Engineer: This site on ORF2 mixes charged and amide side chains with alanine and leucine, across helices and loops. How does a nanobody satisfy the polar groups while covering the greasy ones?

The target is: MSRKSIVTAIKNRRVDANLTQKELADQVGMSEKTYQRLESGVADMKISQYYSILKALNITDLDIVLDTYDVDAATPWDVAAAARLLLPETRNNLVASIMSEWRRVNGSLMLISTLKPSVSLH

The starting nanobody is: EVQLLESGGGEVQPGGSLRLSCAASGFTLGPWNNSWYRQAPGKQREWVSTIYSDGSLKYAESVKGRFTISRDNAKNTLYLQMSSLRAEDTAVYYCARFGIITDISTGRLYIAVWGQGTLVTVKP

Co-folded model of the target and the binder:
């Protein structure tokens, strides 16, 4: 992932939440100017600042990663959000089913003499 | 229908107390992060307080020691206990929940839910 992709994802989530830069900055304990420089990409975001912002927006690393991919209709977001309505046991069963299908598909690729796929978040 | 509804606002004398409530319908408040914001007449909306999923609490400096945020998951309701109220606390108070929110009846997704607000007036 590029720095621009991460700050763009954060900006989109803030805007969609109808939060001003000042409000989010106050909530995470930084000045508005500091936040503006982070969100514009002029300043590098420290890992501690990144996680404080995610916590304030009520999102995870996975949400940011998924935001940086150009995925249409029936996005992983839709699946993840719907799964939050489920009891924990039901969610676990759903994840197991998804992973079983993923392994089946990648197992077929492994049978055609390819190396095990490496998952890249870049 | 996904909704946050604030109540408990009103007029109060300086030094007085009020308890604001924010009832959620169509989705659950906990264990997610929930926040209060306020907007005084002619001013920008400002953050007041947040209760986090891990139970930790955070307050704006202007309200520390005077306001207490809490949540009752059984009632699906967020609270703000305000004490030692001052004229500068006069504002419309909003509750909000951010992140991905799913309407339990339709499955429709929301990025954020804001309440309509409740007015608190501290008389001079």
């Amino acid at each position: 992932m590029s720095r621009k992709s991460i700050v763009t994802a954060i900006k989109n989530r803030r805007v969609d939440a109808n939060l001003t830069q000042k409000e989010l900055a106050d909530q995470v304990g930084m000045s508005e100017k500091t936040y503006q420089r982070l969100e514009s990409g002029v300043a590098d975001m420290k890992i501690s600042q990144y996680y404080s912002i995610l916590k304030a927006l009520n999102i995870t690393d996975l949400d940011i990663v998924l935001d940086t991919y150009d995925v249409d209709a029936a996005t992983p977001w839709d699946v993840a959000a719907a799964a939050r309505l489920l009891l924990p046991e039901t969610r676990n069963n759903l994840v197991a089913s998804i992973m079983s299908e993923w392994r089946r598909v990648n197992g077929s690729l492994m049978l055609i003499s390819t190396l095990k796929p490496s998952v890249s978040l870049h | 229908e996904v909704q946050l509804l604030e109540s408990g606002g009103g007029e109060v004398q300086p030094g007085g107390s009020l308890r604001l409530s924010c009832a959620a319908s169509g989705f659950t408040l906990g264990p997610w992060n929930n926040s209060w914001y306020r907007q005084a007449p002619g001013k920008q909306r400002e953050w007041v307080s947040t209760i986090y999923s891990d139970g930790s609490l955070k307050y704006a400096e202007s309200v520390k020691g005077r306001f207490t945020i809490s949540r009752d998951n059984a009632k699906n309701t967020l609270y703000l206990q305000m004490s030692s109220l001052r004229a500068e606390d006069t504002a419309v108070y909003y509750c909000a929940r951010f992140g991905i929110i799913t309407d339990i009846s339709t499955g429709r997704l929301y990025i954020a839910v804001w309440g309509q607000g409740t007015l608190v007036t501290v008389k001079p």

Analyst: All structures and binding outcomes here are computed, not measured. Numbering runs sequentially along each chain, without an antibody scheme. Each candidate is compared with the parent sequence, the best design so far.

Engineer: Is the Trp32 to Tyr candidate a stronger binder?

Analyst: No, it is predicted to bind about as well, so Trp stays. In CDR1, Trp32 grazes target Asn58 and Arg84, while Tyr grazes only Asn58. Neither ring appears to contribute much.

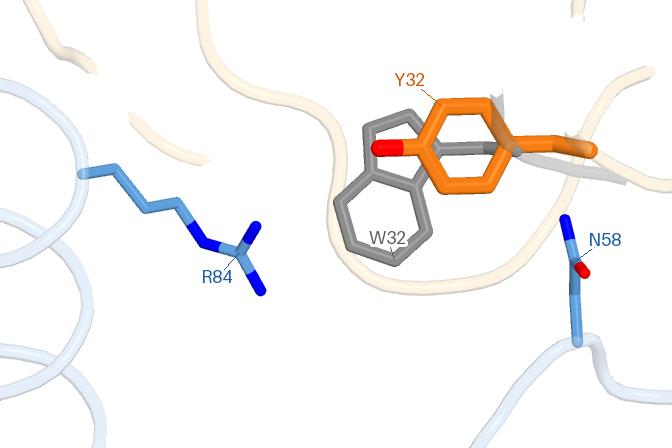
Trp32 to Tyr near target Asn58 and Arg84, with the old side chain gray, the new orange and target residues blue. Only one of the repeated predictions is pictured each time, with dashes for its possible hydrogen bonds; the text counts only contacts that most of the models share.

Engineer: Does Asp54 to Trp improve on the parent sequence?

Analyst: No, it is a predicted step backward. Asp54 in CDR2 forms a salt bridge with target Lys55, which a neutral indole cannot replace. The candidate has no reliable pose, so that explanation is an inference.

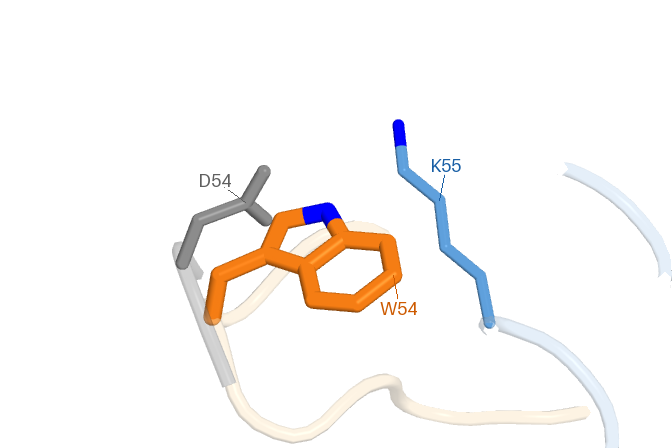
Asp54 to Trp, with target Lys55.

Engineer: Should Phe98 to Arg leave binding intact, or change it?

Analyst: Expect a change for the worse. Phe98 in CDR3 rests against target Ala17 and Leu19, and its backbone hydrogen-bonds to Asn58. Arg cannot be placed with confidence, but its charge probably suits that nonpolar patch poorly.

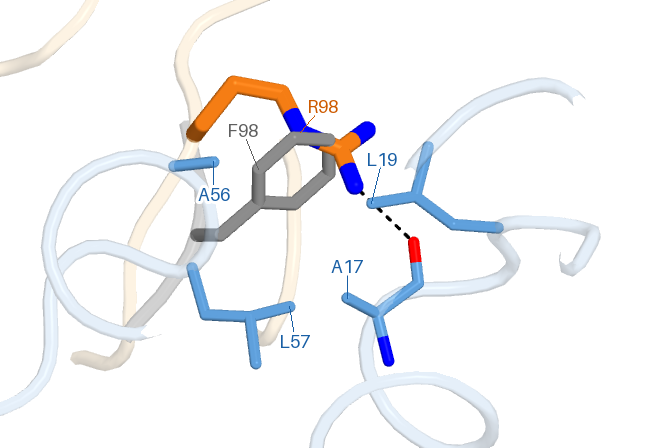
Phe98 to Arg, with target Ala17, Leu19, Ala56 and Leu57.

Engineer: What is the expected effect of Gly99 to Pro?

Analyst: It is expected to diminish binding. Gly99 in CDR3 lightly brushes target Leu57 and Asn58. The new pose is uncertain, but proline's ring may forbid a backbone shape that glycine allows.

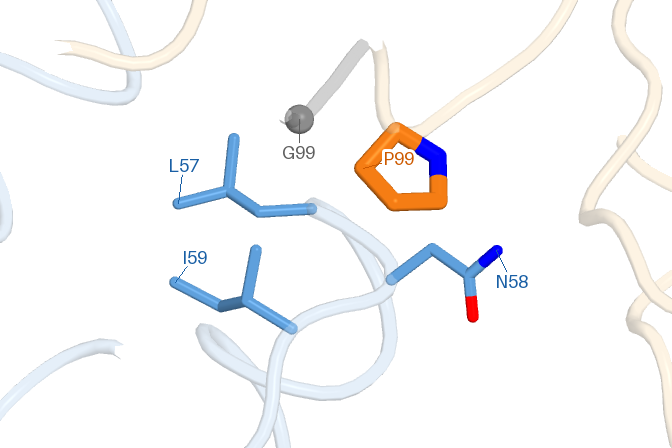
Gly99 to Pro, with target Leu57, Asn58 and Ile59.

Engineer: Does Gly99 to Tyr represent an improvement?

Analyst: No, a predicted regression, with no dependable pose. Tyr restricts the backbone less than Pro, but its ring may not fit beside target Leu57 and Asn58.

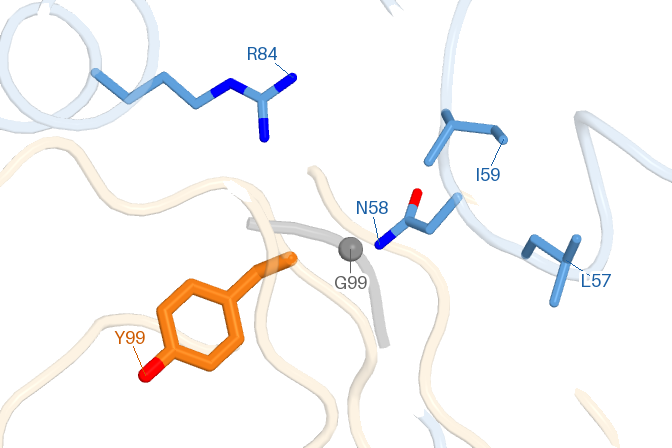
Gly99 to Tyr, overlaid on the parent pose, with target Leu57, Asn58, Ile59 and Arg84.

Engineer: Does Asn33 to His make a stronger binder?

Analyst: No, a weaker one is predicted. Asn33 in CDR1 hydrogen-bonds to the target's Lys55 backbone and to Asn58, which it also lies against. The new contacts are unresolved, but the larger imidazole may not match the amide's bonding geometry.

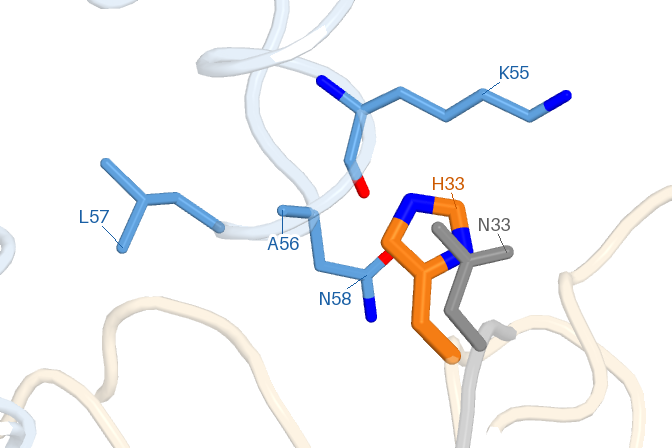
Asn33 to His, overlaid on the parent pose, with target Lys55 through Asn58.

Engineer: Is Asn33 to Ala better than the parent sequence?

Analyst: No, it is a computed step backward, without a settled pose. A methyl side chain cannot hydrogen-bond to target Lys55 or Asn58, suggesting that compactness alone is insufficient here.

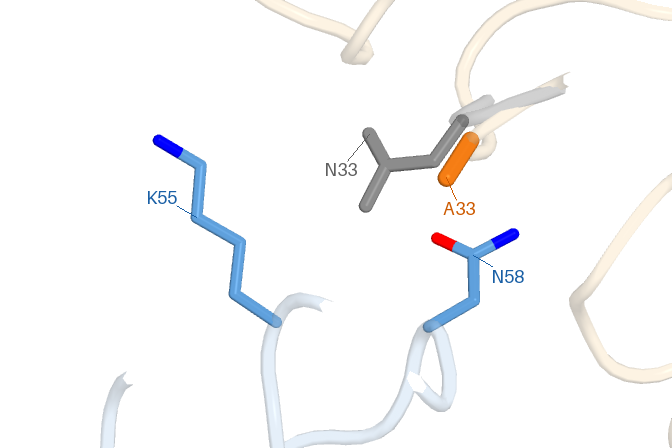
Asn33 to Ala, overlaid on the parent pose, with target Lys55 and Asn58.

Engineer: Would Gly99 to Asp preserve binding or alter it?

Analyst: It is predicted to worsen it, and its placement by target Leu57 and Asn58 is unclear. With rigid, aromatic and acidic replacements all losing, the loop probably needs glycine's small size or flexibility.

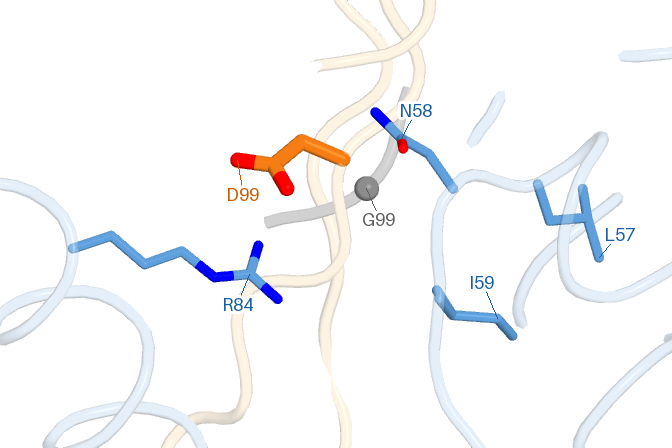
Gly99 to Asp, overlaid on the parent pose, with target Leu57, Asn58, Ile59 and Arg84.

Engineer: What should Ile104 to Pro do to binding?

Analyst: It is expected to enhance it, and joins the parent sequence. Neither residue at this CDR3 position keeps steady contact with the target. The pose shifts, and binder Asn33 loses a hydrogen bond to target Asn58. The contacts don't explain the gain, though proline may stiffen the loop favorably.

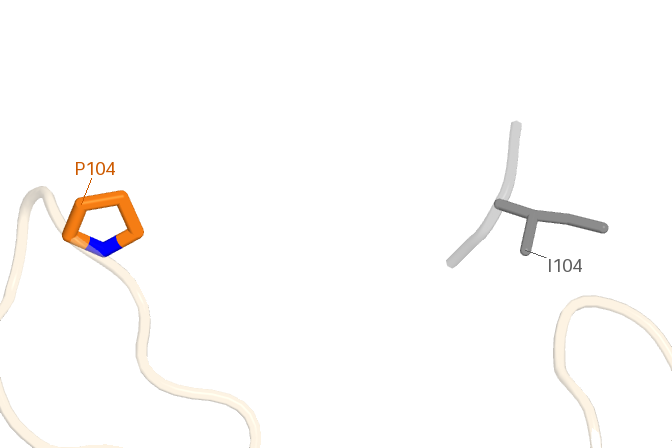
Ile104 to Pro, with the old binder overlaid on the new pose and no target residue close enough to draw.

Engineer: Does Asn33 to Tyr improve binding?

Analyst: No, a large regression is predicted. Asn33 now hydrogen-bonds to the backbone of target Lys55 and Ala56 and sits against Asn58. Tyr yields no trustworthy pose. Together with His and Ala, this suggests a need for Asn's particular reach and polarity.

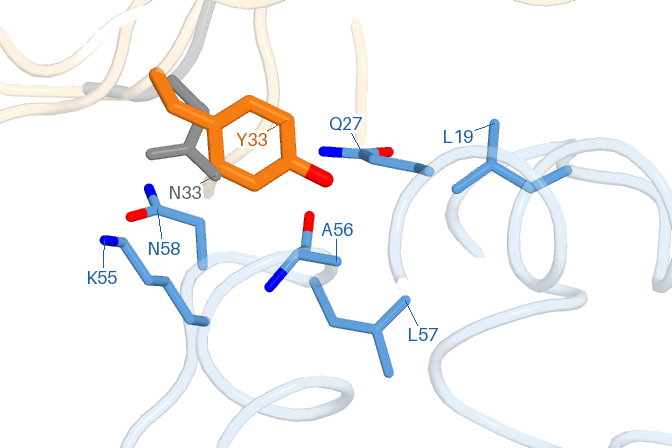
Asn33 to Tyr, overlaid on the parent pose, with target Leu19, Gln27 and Lys55 through Asn58.

Engineer: Is the Pro31 to Met candidate a stronger binder?

Analyst: No, it is modelled as far weaker. Pro31 in CDR1 has no lasting target contact, and the Met pose is uncertain, so contacts offer no explanation. Proline may shape the loop that presents binder Asn33.

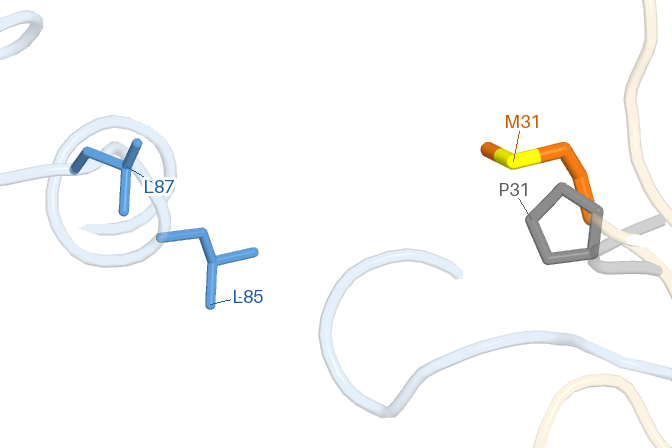
Pro31 to Met, with target Leu85 and Leu87.

Engineer: Is Asp54 to Ser an improvement over the parent sequence?

Analyst: No, it is a large predicted setback, with no reliable pose. Ser is small and polar but cannot form the salt bridge to target Lys55. Since Trp also loses, the missing charge is the likely common cause.

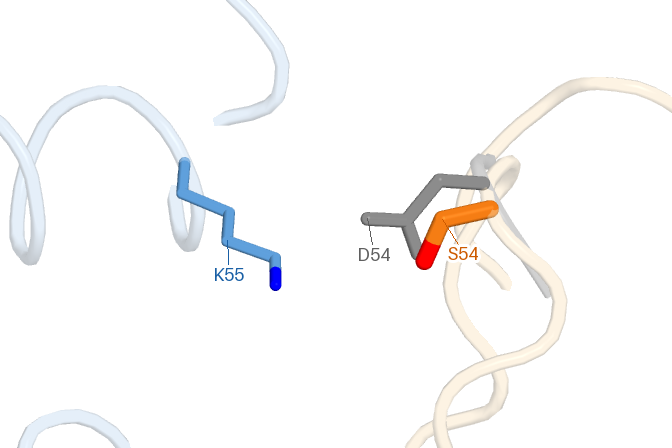
Asp54 to Ser, overlaid on the parent pose, with target Lys55.

Engineer: Should I expect Tyr110 to Asp to leave binding intact, or change it?

Analyst: Expect it to stay intact. Neither residue at this CDR3 position engages the target steadily, which may be why such different chemistry is tolerated. The parent sequence keeps Tyr.

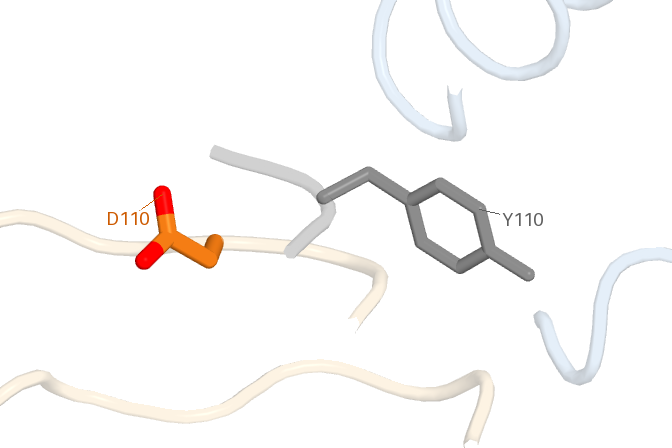
Tyr110 to Asp, with the old binder overlaid on the new pose and no target residue close enough to draw.

Engineer: What is the expected effect of Ile100 to Trp?

Analyst: It is expected to diminish binding sharply. Ile100 in CDR3 only skims target Arg13, which hardly explains so large a loss. Trp has no clear placement; its bulk might crowd the target or distort the loop.

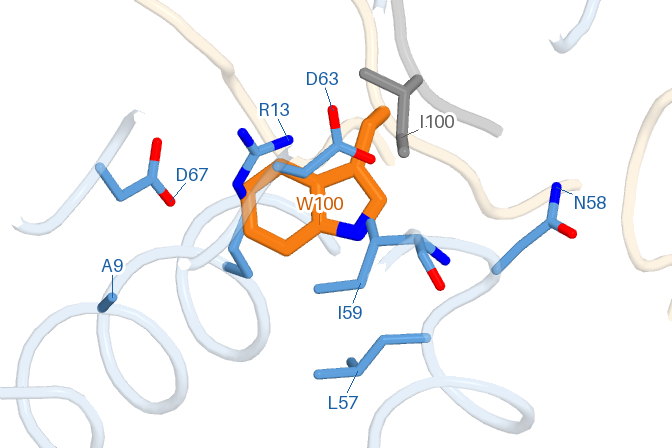
Ile100 to Trp, overlaid on the parent pose, with target residues including Arg13, Leu57 and Ile59.

Engineer: Does Trp32 to Tyr represent an improvement in the current parent sequence?

Analyst: Yes, a predicted improvement, and it is carried forward. Both rings just graze target Asn58, so that contact doesn't explain it, but the pose shifts. The same mutation is neutral without binder Pro104, suggesting that its value depends on how the loops sit.

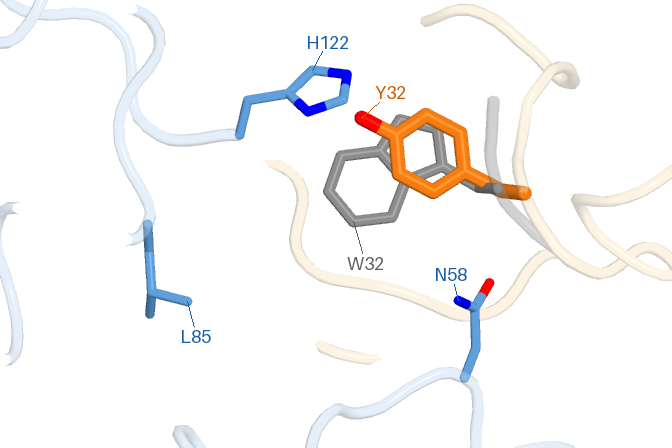
Trp32 to Tyr, with target Asn58, Leu85 and His122.

Engineer: Does Leu109 to Arg make a stronger binder?

Analyst: Yes, it is predicted to be stronger, and the mutation is kept. Neither side chain at this CDR3 position holds a steady target contact, so the cause is unclear. Arg may suit an exposed position better than greasy Leu.

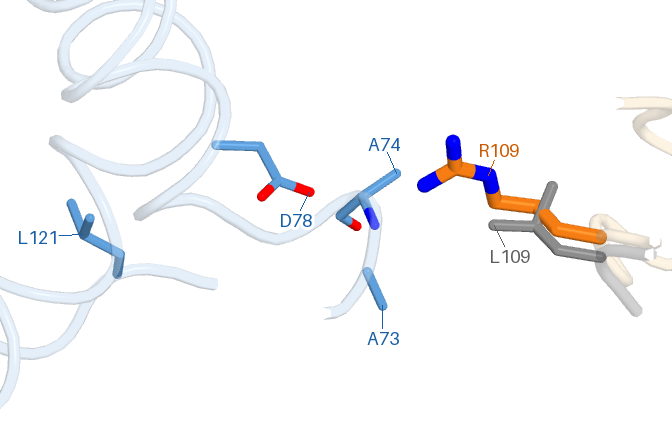
Leu109 to Arg, with target Ala73, Ala74, Asp78 and Leu121.

Engineer: Does Ile111 to Gly improve on the parent sequence?

Analyst: No, it is a large computed step backward. Ile111 in CDR3 nestles against target Asp16 and Ala17, which Gly scarcely reaches. Hydrogen bonds also disappear from the binder's Asn33 backbone to target Asn58, and from binder Tyr52 to target Gln27. New ones link binder Lys58 to the target's Val28 backbone, and the binder's Phe98 backbone to target Asn58, but apparently cannot compensate.

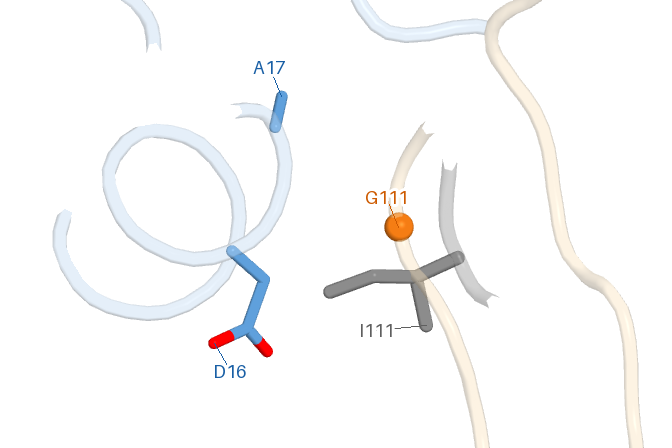
Ile111 to Gly, with target Asp16 and Ala17.

Engineer: Which candidate ranks highest overall?

Analyst: The one combining Trp32 to Tyr, Ile104 to Pro and Leu109 to Arg. Its predicted binding is far better than the starting design's, with moderate confidence in the modelled interface.

Its sequence is: EVQLLESGGGEVQPGGSLRLSCAASGFTLGPYNNSWYRQAPGKQREWVSTIYSDGSLKYAESVKGRFTISRDNAKNTLYLQMSSLRAEDTAVYYCARFGIITDPSTGRRYIAVWGQGTLVTVKP

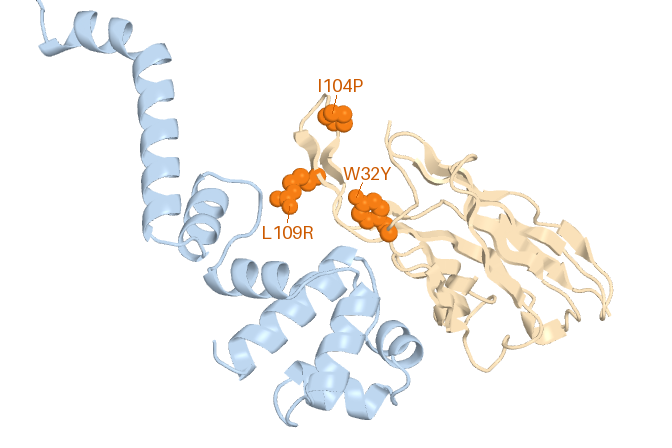
The final complex, with the target pale blue, the binder pale orange and side chains that differ from the start as orange spheres.

Engineer: What does this target want from a binder?

Analyst: The predictions favor a negative charge at binder position 54 for target Lys55, and Asn's compact amide at 33 for the target backbone at Lys55 and Ala56. They favor hydrophobic packing from binder Phe98 and Ile111 across target Asp16, Ala17 and Leu19.

Other modelled contacts are untested by mutation. Framework Tyr37, Trp47 and Trp114 supply aromatic packing, and binder Arg45 pairs with target Glu23. In CDR2, Thr50, Tyr52 and Lys58 hydrogen-bond to target Gln27, and Ser56 to target Lys55.

Around that core, the predictions favor binder Pro31, Gly99, Pro104 and Arg109, with Tyr32 once Pro104 is present. They disfavor neutralizing position 54, replacing Asn33 or Gly99, putting Arg at 98, adding Trp's bulk at 100, or stripping the side chain from 111.